# Side-chain swaps in a minibinder against a Knr4/Smi1-like protein

The target was a Knr4/Smi1-like domain-containing protein from Pseudomonadota.

Target sequence: MTNVPPELIAYHQSGKSLVCELDVSPFLCEFWPLDELERYNQEYEVSEYAAGYFGFATNGGGEMYAISPSGTVVYLPFIGMEPEAAREIAASWHSFEGMLRNAL

Starting sequence of the 92-residue minibinder: SLEESKEELEKVLKQTMIFLRLGSKRRRDPRRRKSYKEIYERAKKISDPVDLVRYFKEKLEPRIVELIRNLLQRAANRGGSSFLRYHVGLLN

A model of the two together, with the target as the first chain:
Amino acid sequence: MTNVPPELIAYHQSGKSLVCELDVSPFLCEFWPLDELERYNQEYEVSEYAAGYFGFATNGGGEMYAISPSGTVVYLPFIGMEPEAAREIAASWHSFEGMLRNAL
Amino acid sequence: SLEESKEELEKVLKQTMIFLRLGSKRRRDPRRRKSYKEIYERAKKISDPVDLVRYFKEKLEPRIVELIRNLLQRAANRGGSSFLRYHVGLLN
């Protein structure tokens, strides 16, 4: 919990869906459980390959969703992970959250 | 240098193994979880990088193979690396 961004804690506590769709490709956003977020970031070695990023979801393929050091929401590839490979999805968590629709 | 090329290959292969290991646990589709588990378990027994790259070409989804190929190709282009170009060829 100590390294989990507050906005992710709030989202998980809100009771909103953890399996979501976006209006844009790749459409799927499947959140990792709150109690596994720190472990997944450790096991993917995010701090080693993309310092300051925090992963929180997957698109079902080769990328994770992550919060960047500047607070943007990005795609970050699992293979070839580095800050330069990040692609911005939204300028802020608030904006990103507004893009989500429940998939279930 | 050859050492830098080997390090780049090792990094990509390590990240691929991590991707498979965690995918075997957390994929929503049970058949995909089982498939990733089978690929991971076999792959971790392969010590020779050439054999491992060939195995990944054979077993991974085409889009993941393409991602790996493109990563190694870009690295080969940056360094003029025949070592990396050889491994790119295994993924073609």
């Amino acid at each position: 919990m100590t390294n989990v961004p507050p906005e992710l804690i709030a989202y998980h506590q809100s009771g909103k869906s953890l399996v979501c769709e976006l209006d844009v490709s790749p459409f799927l956003c499947e959140f990792w459980p709150l109690d596994e977020l720190e472990r997944y970031n450790q096991e993917y070695e995010v701090s080693e390959y993309a310092a300051g990023y925090f992963g929180f979801a997957t698109n079902g393929g080769g990328e994770m969703y992550a919060i960047s050091p500047s607070g943007t929401v990005v795609y970050l590839p699992f293979i070839g992970m580095e800050p330069e490979a990040a692609r911005e999805i939204a300028a802020s968590w608030h904006s990103f959250e507004g893009m989500l629709r429940n998939a279930l | 240098s050859l050492e830098e090329s080997k390090e780049e290959l090792e990094k990509v292969l390590k990240q691929t193994m991590i991707f498979l290991r965690l995918g075997s646990k957390r994929r929503r589709d049970p058949r995909r979880r089982k498939s990733y588990k089978e690929i991971y378990e076999r792959a971790k027994k392969i010590s020779d990088p050439v054999d491992l790259v060939r195995y990944f070409k054979e077993k991974l989804e085409p889009r993941i193979v393409e991602l790996i190929r493109n990563l190694l190709q870009r690295a080969a282009n940056r360094g003029g690396s025949s070592f990396l170009r050889y491994h790119v060829g295994l993924l073609n």

The site on the target combined helical residues, including Tyr40, Glu43, Tyr44 and Tyr49, with strand residues such as Leu28, Glu30 and Glu63. Target loops supplied Glu45, Gly61, Gly62 and a largely nonpolar stretch running from Phe78 to Met81, followed by Glu82.

All structures and effects described here came from computation, and none was measured in the laboratory. Each variant carried one swap in the binder and was compared with the parent sequence, meaning the best design up to that point.

## 1. Phe19→Leu

The Phe19→Leu variant was predicted to bind far worse than the parent sequence and was set aside. Phe19, in helix 1 of the binder, rested against the target's Phe78 and Ile79. Leucine still reached those residues, although the neighbouring binder Ile18 lost contact with target Glu45. Leucine is hydrophobic but smaller than phenylalanine and lacks its flat ring, so it probably covered this patch less completely.

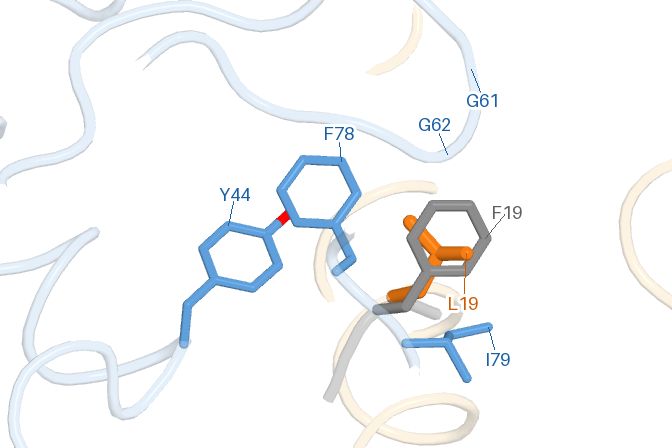
Phe19→Leu is shown with the old side chain in gray, the new one in orange and target residues, including Tyr44, Phe78 and Ile79, in blue. Here and below, any dashes link polar atoms that lie close in one sampled model; some don't hold up in repeat predictions, and the text doesn't count them.

## 2. Arg27→Asp

With Arg27→Asp, the design was predicted to bind better, and it became the parent sequence. Arg27, in the loop after binder helix 1, had formed a hydrogen bond to the backbone of target Gly60, whereas aspartate made no lasting contact with the target.

Other contacts rearranged. Binder Arg26 exchanged its salt bridge with target Glu36 for one with Glu43, which binder Arg21 gave up. Binder Arg28 moved its packing from target Glu30 to Leu28, and binder Gln15 gained a hydrogen bond to the backbone of target Met81. The benefit may therefore have been indirect, with an acidic residue helping an arginine-rich loop settle into a more favorable arrangement.

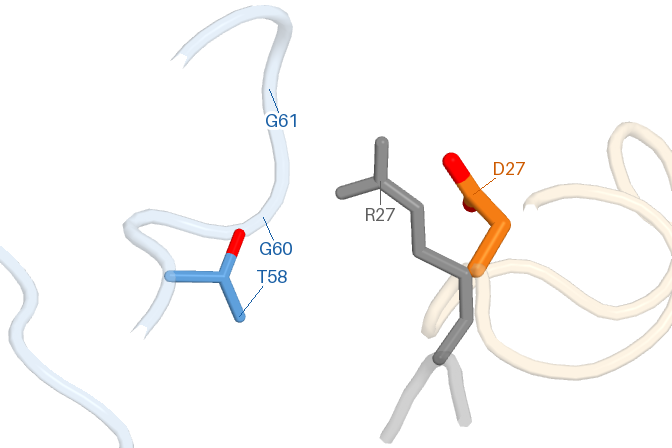
Arg27→Asp is shown beside target Thr58, Gly60 and Gly61.

## 3. Arg26→His

Arg26→His gave a variant predicted to bind much worse, so arginine was kept. At the end of binder helix 1, Arg26 lay against target Tyr40 and formed a salt bridge with Glu43, despite the nearby positive charge of target Arg39. Histidine stayed against Tyr40 and hydrogen-bonded to it, but did not pair with Glu43. Binder Gln15 also lost its bond to target Met81, and binder Arg28 shifted from target Leu28 back to Glu30. A short, mostly neutral side chain apparently could not replace the reach and charge of arginine.

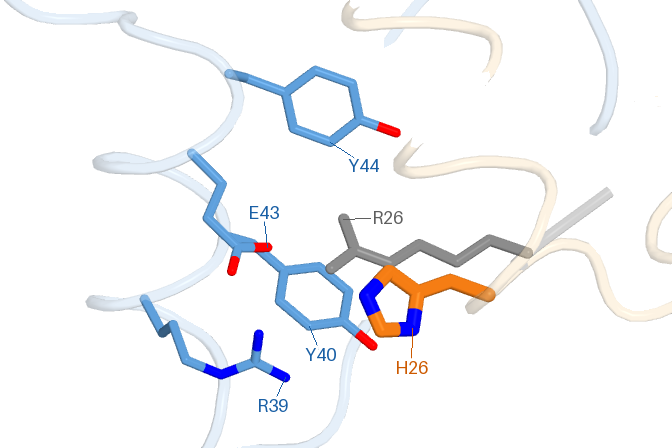
Arg26→His is shown with target Arg39, Tyr40, Glu43 and Tyr44.

## 4. Thr16→Ile

Predicted binding was far worse after Thr16→Ile, and the swap was dropped. Either side chain at this helix 1 position touched target Ile79. Elsewhere, binder Lys11 traded its salt bridge with target Glu82 for one with Glu48 and gained a hydrogen bond from its backbone to target Tyr49, while binder Arg74 paired with Glu82. These contacts did not readily explain so large a loss, though the extra bulk of isoleucine may have fitted poorly beside Ile79.

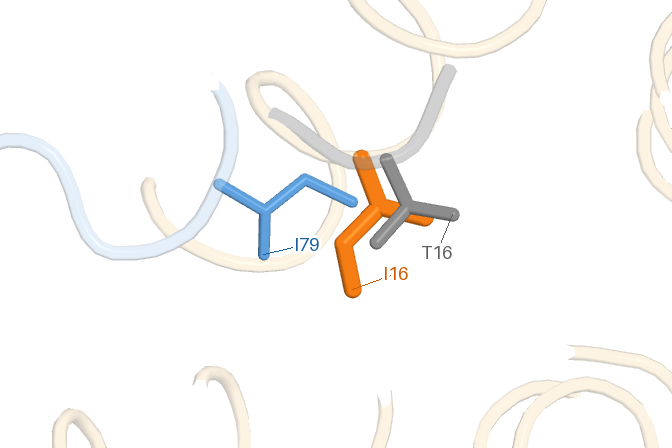
Thr16→Ile is shown next to target Ile79.

## 5. Arg26→Ile

The Arg26→Ile variant was predicted to bind worse and was not carried forward. Isoleucine made nonpolar contact with target Tyr40 and Tyr44, and binder Arg28 gained packing against target Glu30, but the salt bridge from position 26 to target Glu43 disappeared. Contact with the tyrosine rings may have partly offset the missing charge, which would account for a smaller penalty than with histidine.

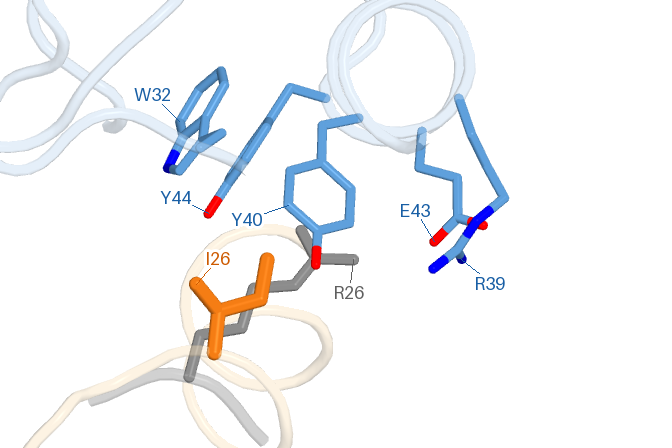
Arg26→Ile is shown among target Trp32, Arg39, Tyr40, Glu43 and Tyr44.

## 6. Gln15→Leu

The design carrying Gln15→Leu was predicted to bind far worse, leaving the parent sequence in place. Gln15, in binder helix 1, sat against target Tyr49 and Gly80 and hydrogen-bonded to the backbone of Gly80 and Met81. The leucine variant could not be placed reliably on the target, so its contacts could not be interpreted. Leucine is similar in size to glutamine but has no amide, which suggested that those hydrogen bonds helped to position the binder.

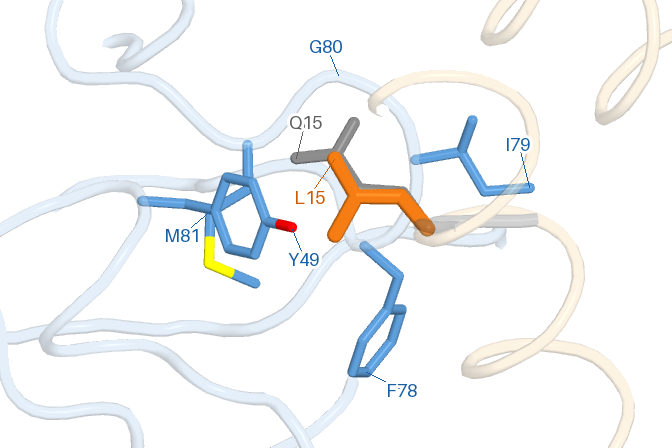
Gln15→Leu is shown with target Tyr49 and Phe78 through Met81.

## 7. Arg28→Asn

Arg28→Asn led to worse predicted binding and was not retained. From its loop in the binder, Arg28 lay along target Leu28 and formed a salt bridge with Glu30. Asparagine only grazed Glu30. It was probably too short to cover these strand residues, and it had no charge to complement the glutamate.

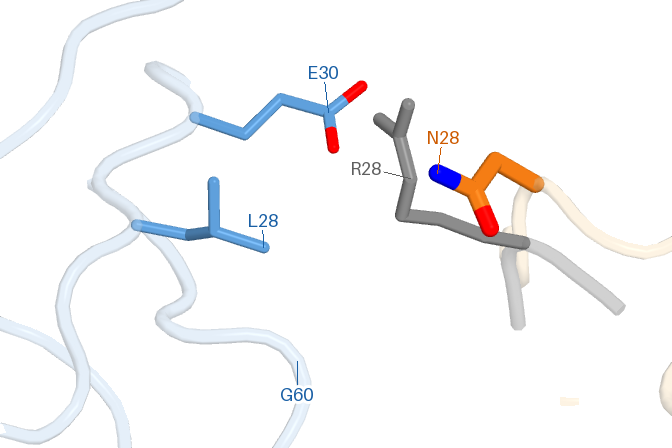
Arg28→Asn is shown near target Leu28, Glu30 and Gly60.

## 8. Gln15→Arg

With Gln15→Arg, the binder was predicted to bind far worse, and glutamine stayed. Arginine kept contact with target Tyr49, formed a salt bridge with Glu45 and hydrogen-bonded to the backbone of Tyr44 and Phe78 instead of Gly80 and Met81.

The binder also moved on the target. Its Arg28, Arg63 and Leu67 gained contact with target Glu30, Gly61 and Gly62, respectively, while its Lys11 left target Tyr49 and Glu82 and its Ile18 left Glu45. The new interactions seemingly could not compensate for losing the fit of glutamine against the target loop.

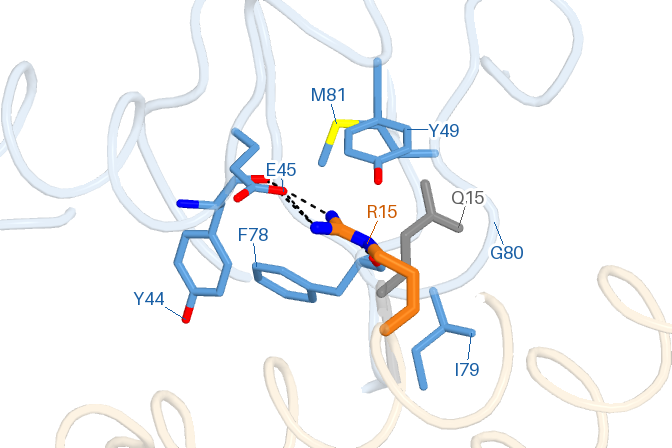
Gln15→Arg is shown with target Tyr44, Glu45, Tyr49 and Phe78 through Met81.

## 9. Arg26→Ser

Much worse binding was predicted for Arg26→Ser, which was discarded. Serine still touched target Tyr40 but could not form the salt bridge with Glu43. Binder Arg21 took up that pairing, and binder Arg28 moved its packing from target Leu28 to Glu30. Restoring a salt bridge to Glu43 from another position was thus insufficient. As with histidine and isoleucine, the result suggested that length and charge were useful together at position 26.

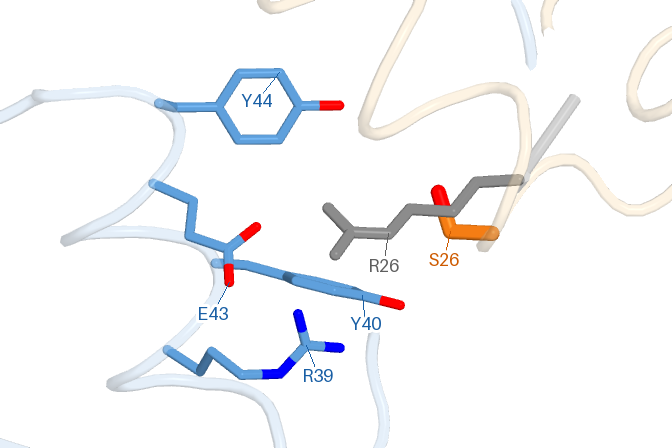
Arg26→Ser is shown beside target Arg39, Tyr40, Glu43 and Tyr44.

## 10. Phe19→Met

The Phe19→Met variant was predicted to bind far worse, so phenylalanine remained. Methionine preserved contact with target Phe78 and Ile79, while binder Gln15 gained contact with Ile79 and lost its hydrogen bond to the target Met81 backbone. Methionine and leucine had both reached the same partners as phenylalanine and fared poorly, implying that the broad, rigid ring contributed more than hydrophobicity alone.

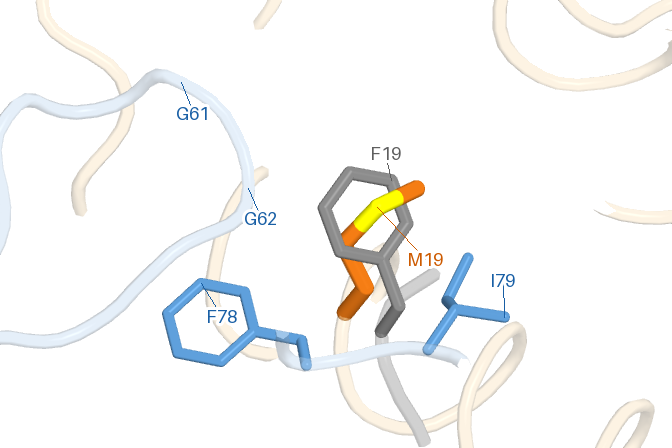
Phe19→Met is shown with target Gly61, Gly62, Phe78 and Ile79.

## 11. Leu71→Gly

Leu71→Gly produced a variant predicted to bind better, and it joined Arg27→Asp in the parent sequence. Leu71, in binder helix 4, had leaned on target Ile79 and Gly80, whereas glycine only brushed Gly80. In the same helix, however, Leu67 gained contact with target Gly62 and Ile68 with target Ile79. Binder Arg28 also shifted its packing from target Leu28 to Glu30.

Glycine usually destabilizes a helix and offers little nonpolar surface. Here, removing the leucine side chain may have let helix 4 sit closer to the target loops, enough to outweigh those costs.

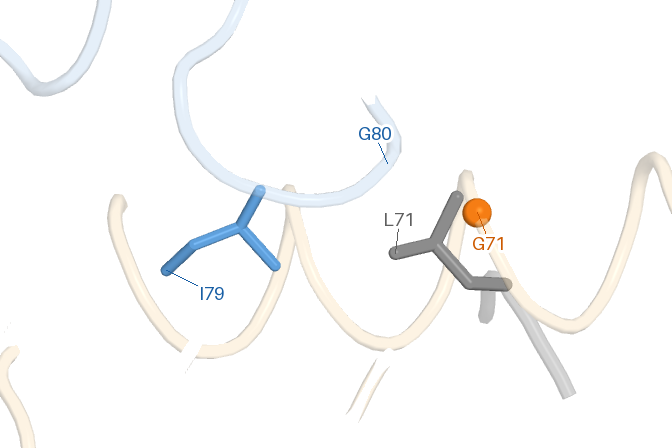
Leu71→Gly is shown next to target Ile79 and Gly80.

## 12. Arg63→Glu

The Arg63→Glu variant was predicted to bind about as well as the new parent sequence, which was kept. Arg63, in binder helix 4, touched target Gly61, hydrogen-bonded to its backbone and formed a salt bridge with target Glu63, but also lay near target Arg87. The introduced glutamate made only marginal contact with target Gly60 and Gly61. The attractions of the arginine may have been offset by repulsion from Arg87, leaving little to lose.

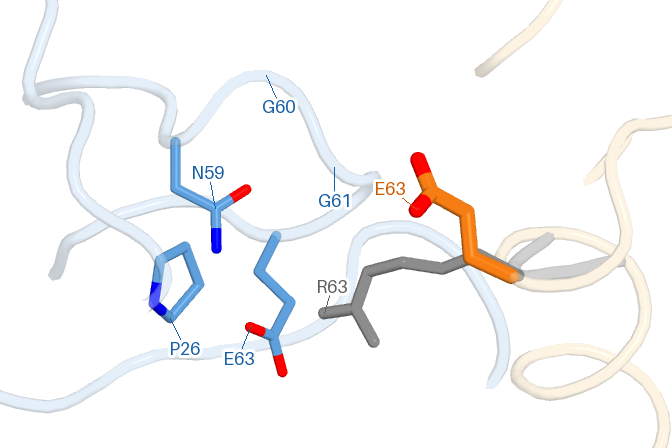
Binder swap Arg63→Glu is shown with target Pro26, Asn59, Gly60, Gly61 and Glu63.

## 13. Arg63→Thr

Arg63→Thr left predicted binding essentially unchanged and was not adopted. Threonine had no persistent partner on the target, so the interactions with target Gly61 and Glu63 vanished along with the close approach to Arg87. This supported the inference that binder Arg63 gave little net benefit, however well connected it appeared.

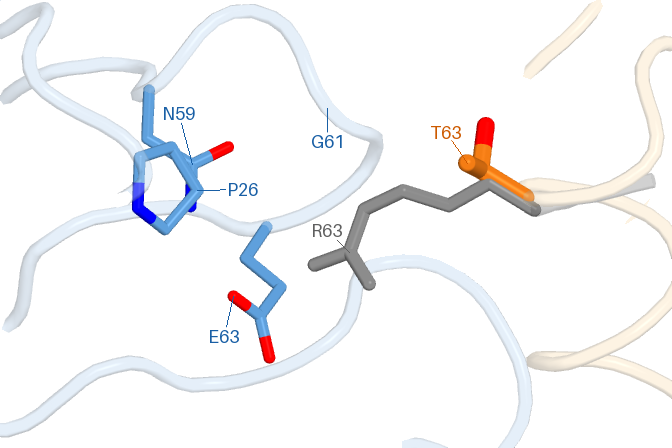
Binder swap Arg63→Thr is shown near target Pro26, Asn59, Gly61 and Glu63.

## 14. Gln15→Ile

After Gln15→Ile, the design was predicted to bind far worse, and the swap was rejected. Isoleucine touched target Tyr49 and Ile79 but lost the packing and backbone hydrogen bonds that glutamine made at Gly80 and Met81. Binder Lys11 gained a hydrogen bond from its backbone to target Tyr49 and lost its salt bridge with Glu82, against which binder Arg74 now rested. Together with leucine and arginine, this result pointed to a need for a polar group at the particular reach of glutamine.

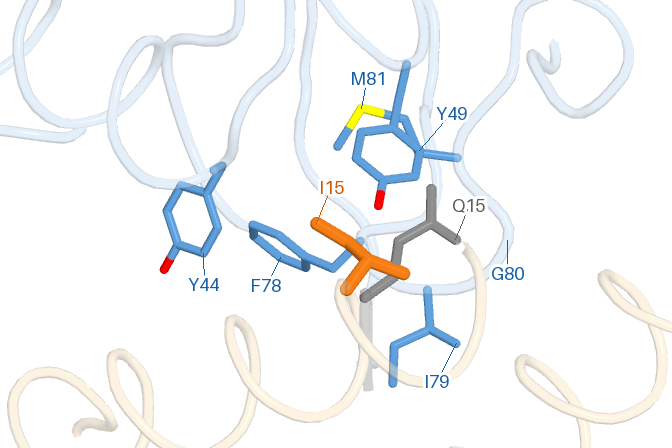
Gln15→Ile is shown with target Tyr44, Tyr49 and Phe78 through Met81.

## 15. Arg78→Asn

No appreciable change in binding was predicted for Arg78→Asn, and the parent sequence stood. Arg78, in binder helix 4, formed a salt bridge with target Glu82, whereas asparagine had no consistent contact. The bridge may have been dispensable because binder Lys11 and Arg74 also paired with that glutamate in the parent sequence.

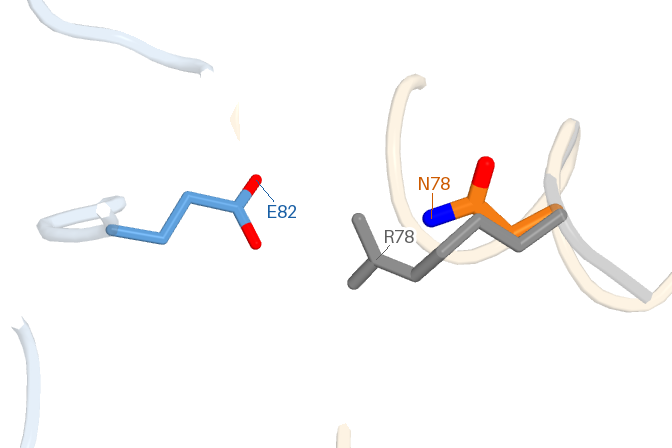
Arg78→Asn is shown beside target Glu82.

## 16. His87→Tyr

The His87→Tyr variant was predicted to bind much like the parent sequence and was not taken forward. The position lay in binder helix 5, where neither histidine nor tyrosine maintained contact with the target. The outcome was consistent with exchanging one ring for another outside the interface.

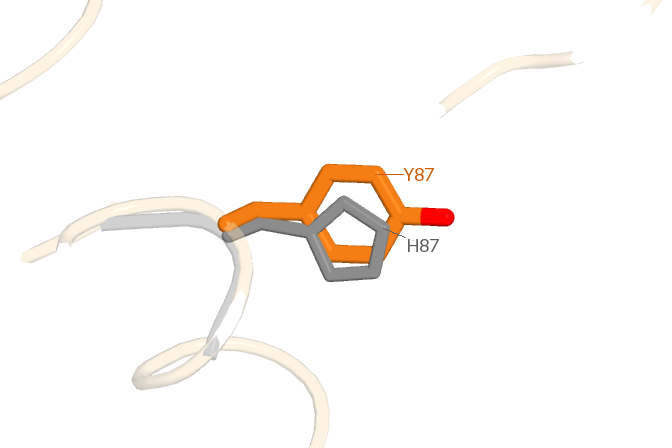
His87→Tyr is shown with no target residue near enough to be drawn.

## 17. Arg78→Lys

With Arg78→Lys, predicted binding stayed about the same, and arginine was retained. Lysine preserved the positive charge and the salt bridge to target Glu82. Since asparagine had removed that bridge with a similar outcome, the tolerance probably reflected a minor role for this position.

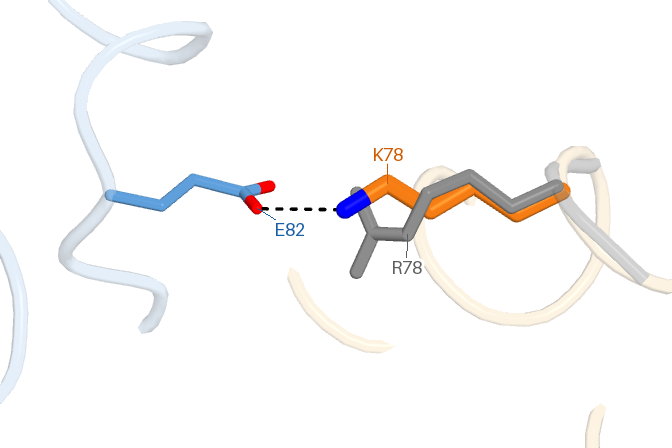
Arg78→Lys is shown with target Glu82.

## 18. Arg74→Asn

Arg74→Asn made little difference to predicted binding and was not kept. Arg74, in binder helix 4, hydrogen-bonded to the backbone of target Gly80, paired with Glu82 and lay against Ala85. Asparagine only skimmed Glu82. Binder Gln15 also lost packing against target Gly80 and Met81, as did binder Arg28 against Glu30. The hydrogen bonds of Gln15 remained, which may help to explain why these losses were tolerated.

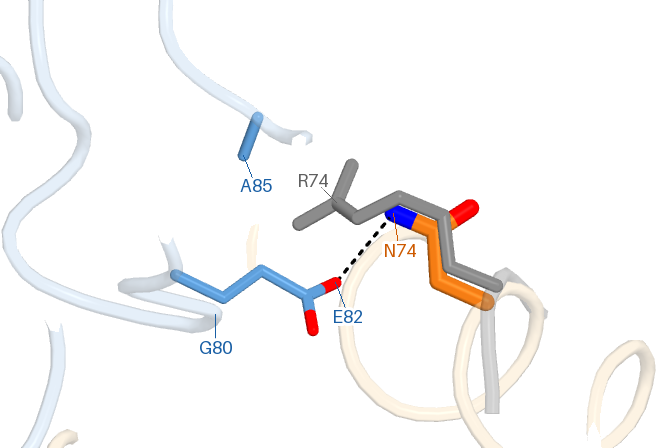
Arg74→Asn is shown near target Gly80, Glu82 and Ala85.

## 19. Arg63→Leu

The Arg63→Leu variant was predicted to bind on a par with the parent sequence, which remained unchanged. Leucine kept contact with target Gly61 but lacked the hydrogen bond, the salt bridge to target Glu63 and the like charge near Arg87. Basic, acidic, small polar and nonpolar side chains had all performed similarly, suggesting that this part of the target was not selective.

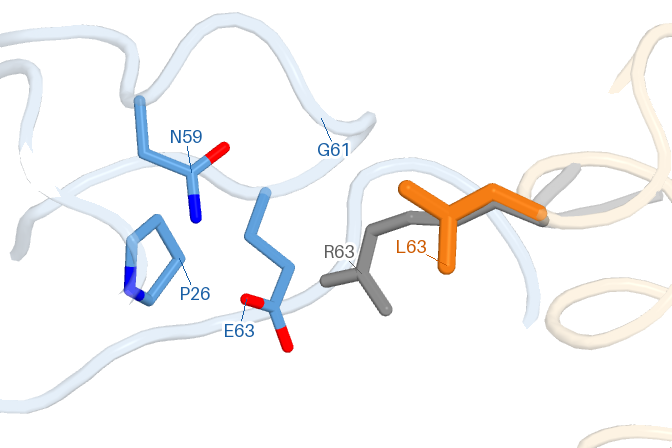
Binder swap Arg63→Leu is shown beside target Pro26, Asn59, Gly61 and Glu63.

## The final design and the preferences of the target

The best design was variant 11, which carried Arg27→Asp/Leu71→Gly. It was predicted to bind far better than the starting sequence, and its interface was modelled with confidence.

Final sequence: SLEESKEELEKVLKQTMIFLRLGSKRDRDPRRRKSYKEIYERAKKISDPVDLVRYFKEKLEPRIVELIRNGLQRAANRGGSSFLRYHVGLLN

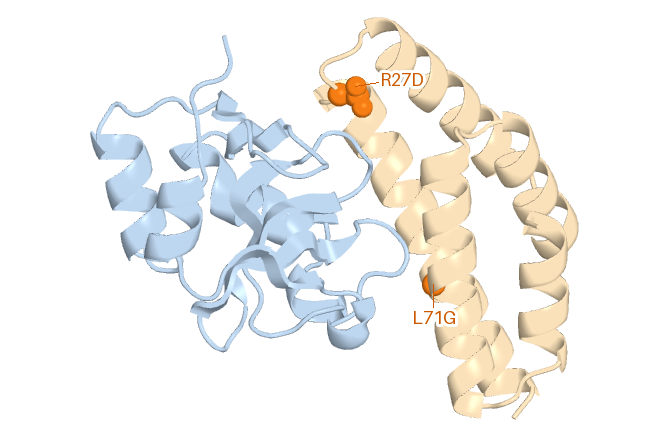
The whole final complex is shown with the target in pale blue, the binder in pale orange and the swaps Arg27→Asp/Leu71→Gly marked by orange spheres.

The predictions favored an interface carried mainly by binder helix 1 and the loop after it. They called for glutamine at position 15 to hydrogen-bond to the backbone of target Gly80 and Met81, and phenylalanine at 19 to cover target Phe78 and Ile79. Threonine was preferred to the bulkier isoleucine at 16. Long, positively charged arginines were favored at 26, against target Tyr40 and Glu43, and at 28, against target Glu30.

Aspartate was preferred to arginine at binder position 27 and glycine to leucine at 71, apparently because they let neighbouring residues engage the target better. Binder positions 63, 74, 78 and 87 tolerated the swaps tried, one at a time. The changes to avoid, according to the predictions, were replacing the amide at 15 with a nonpolar or longer charged side chain, adding bulk at 16, removing the aromatic ring at 19, and putting shorter, uncharged residues at 26 or 28.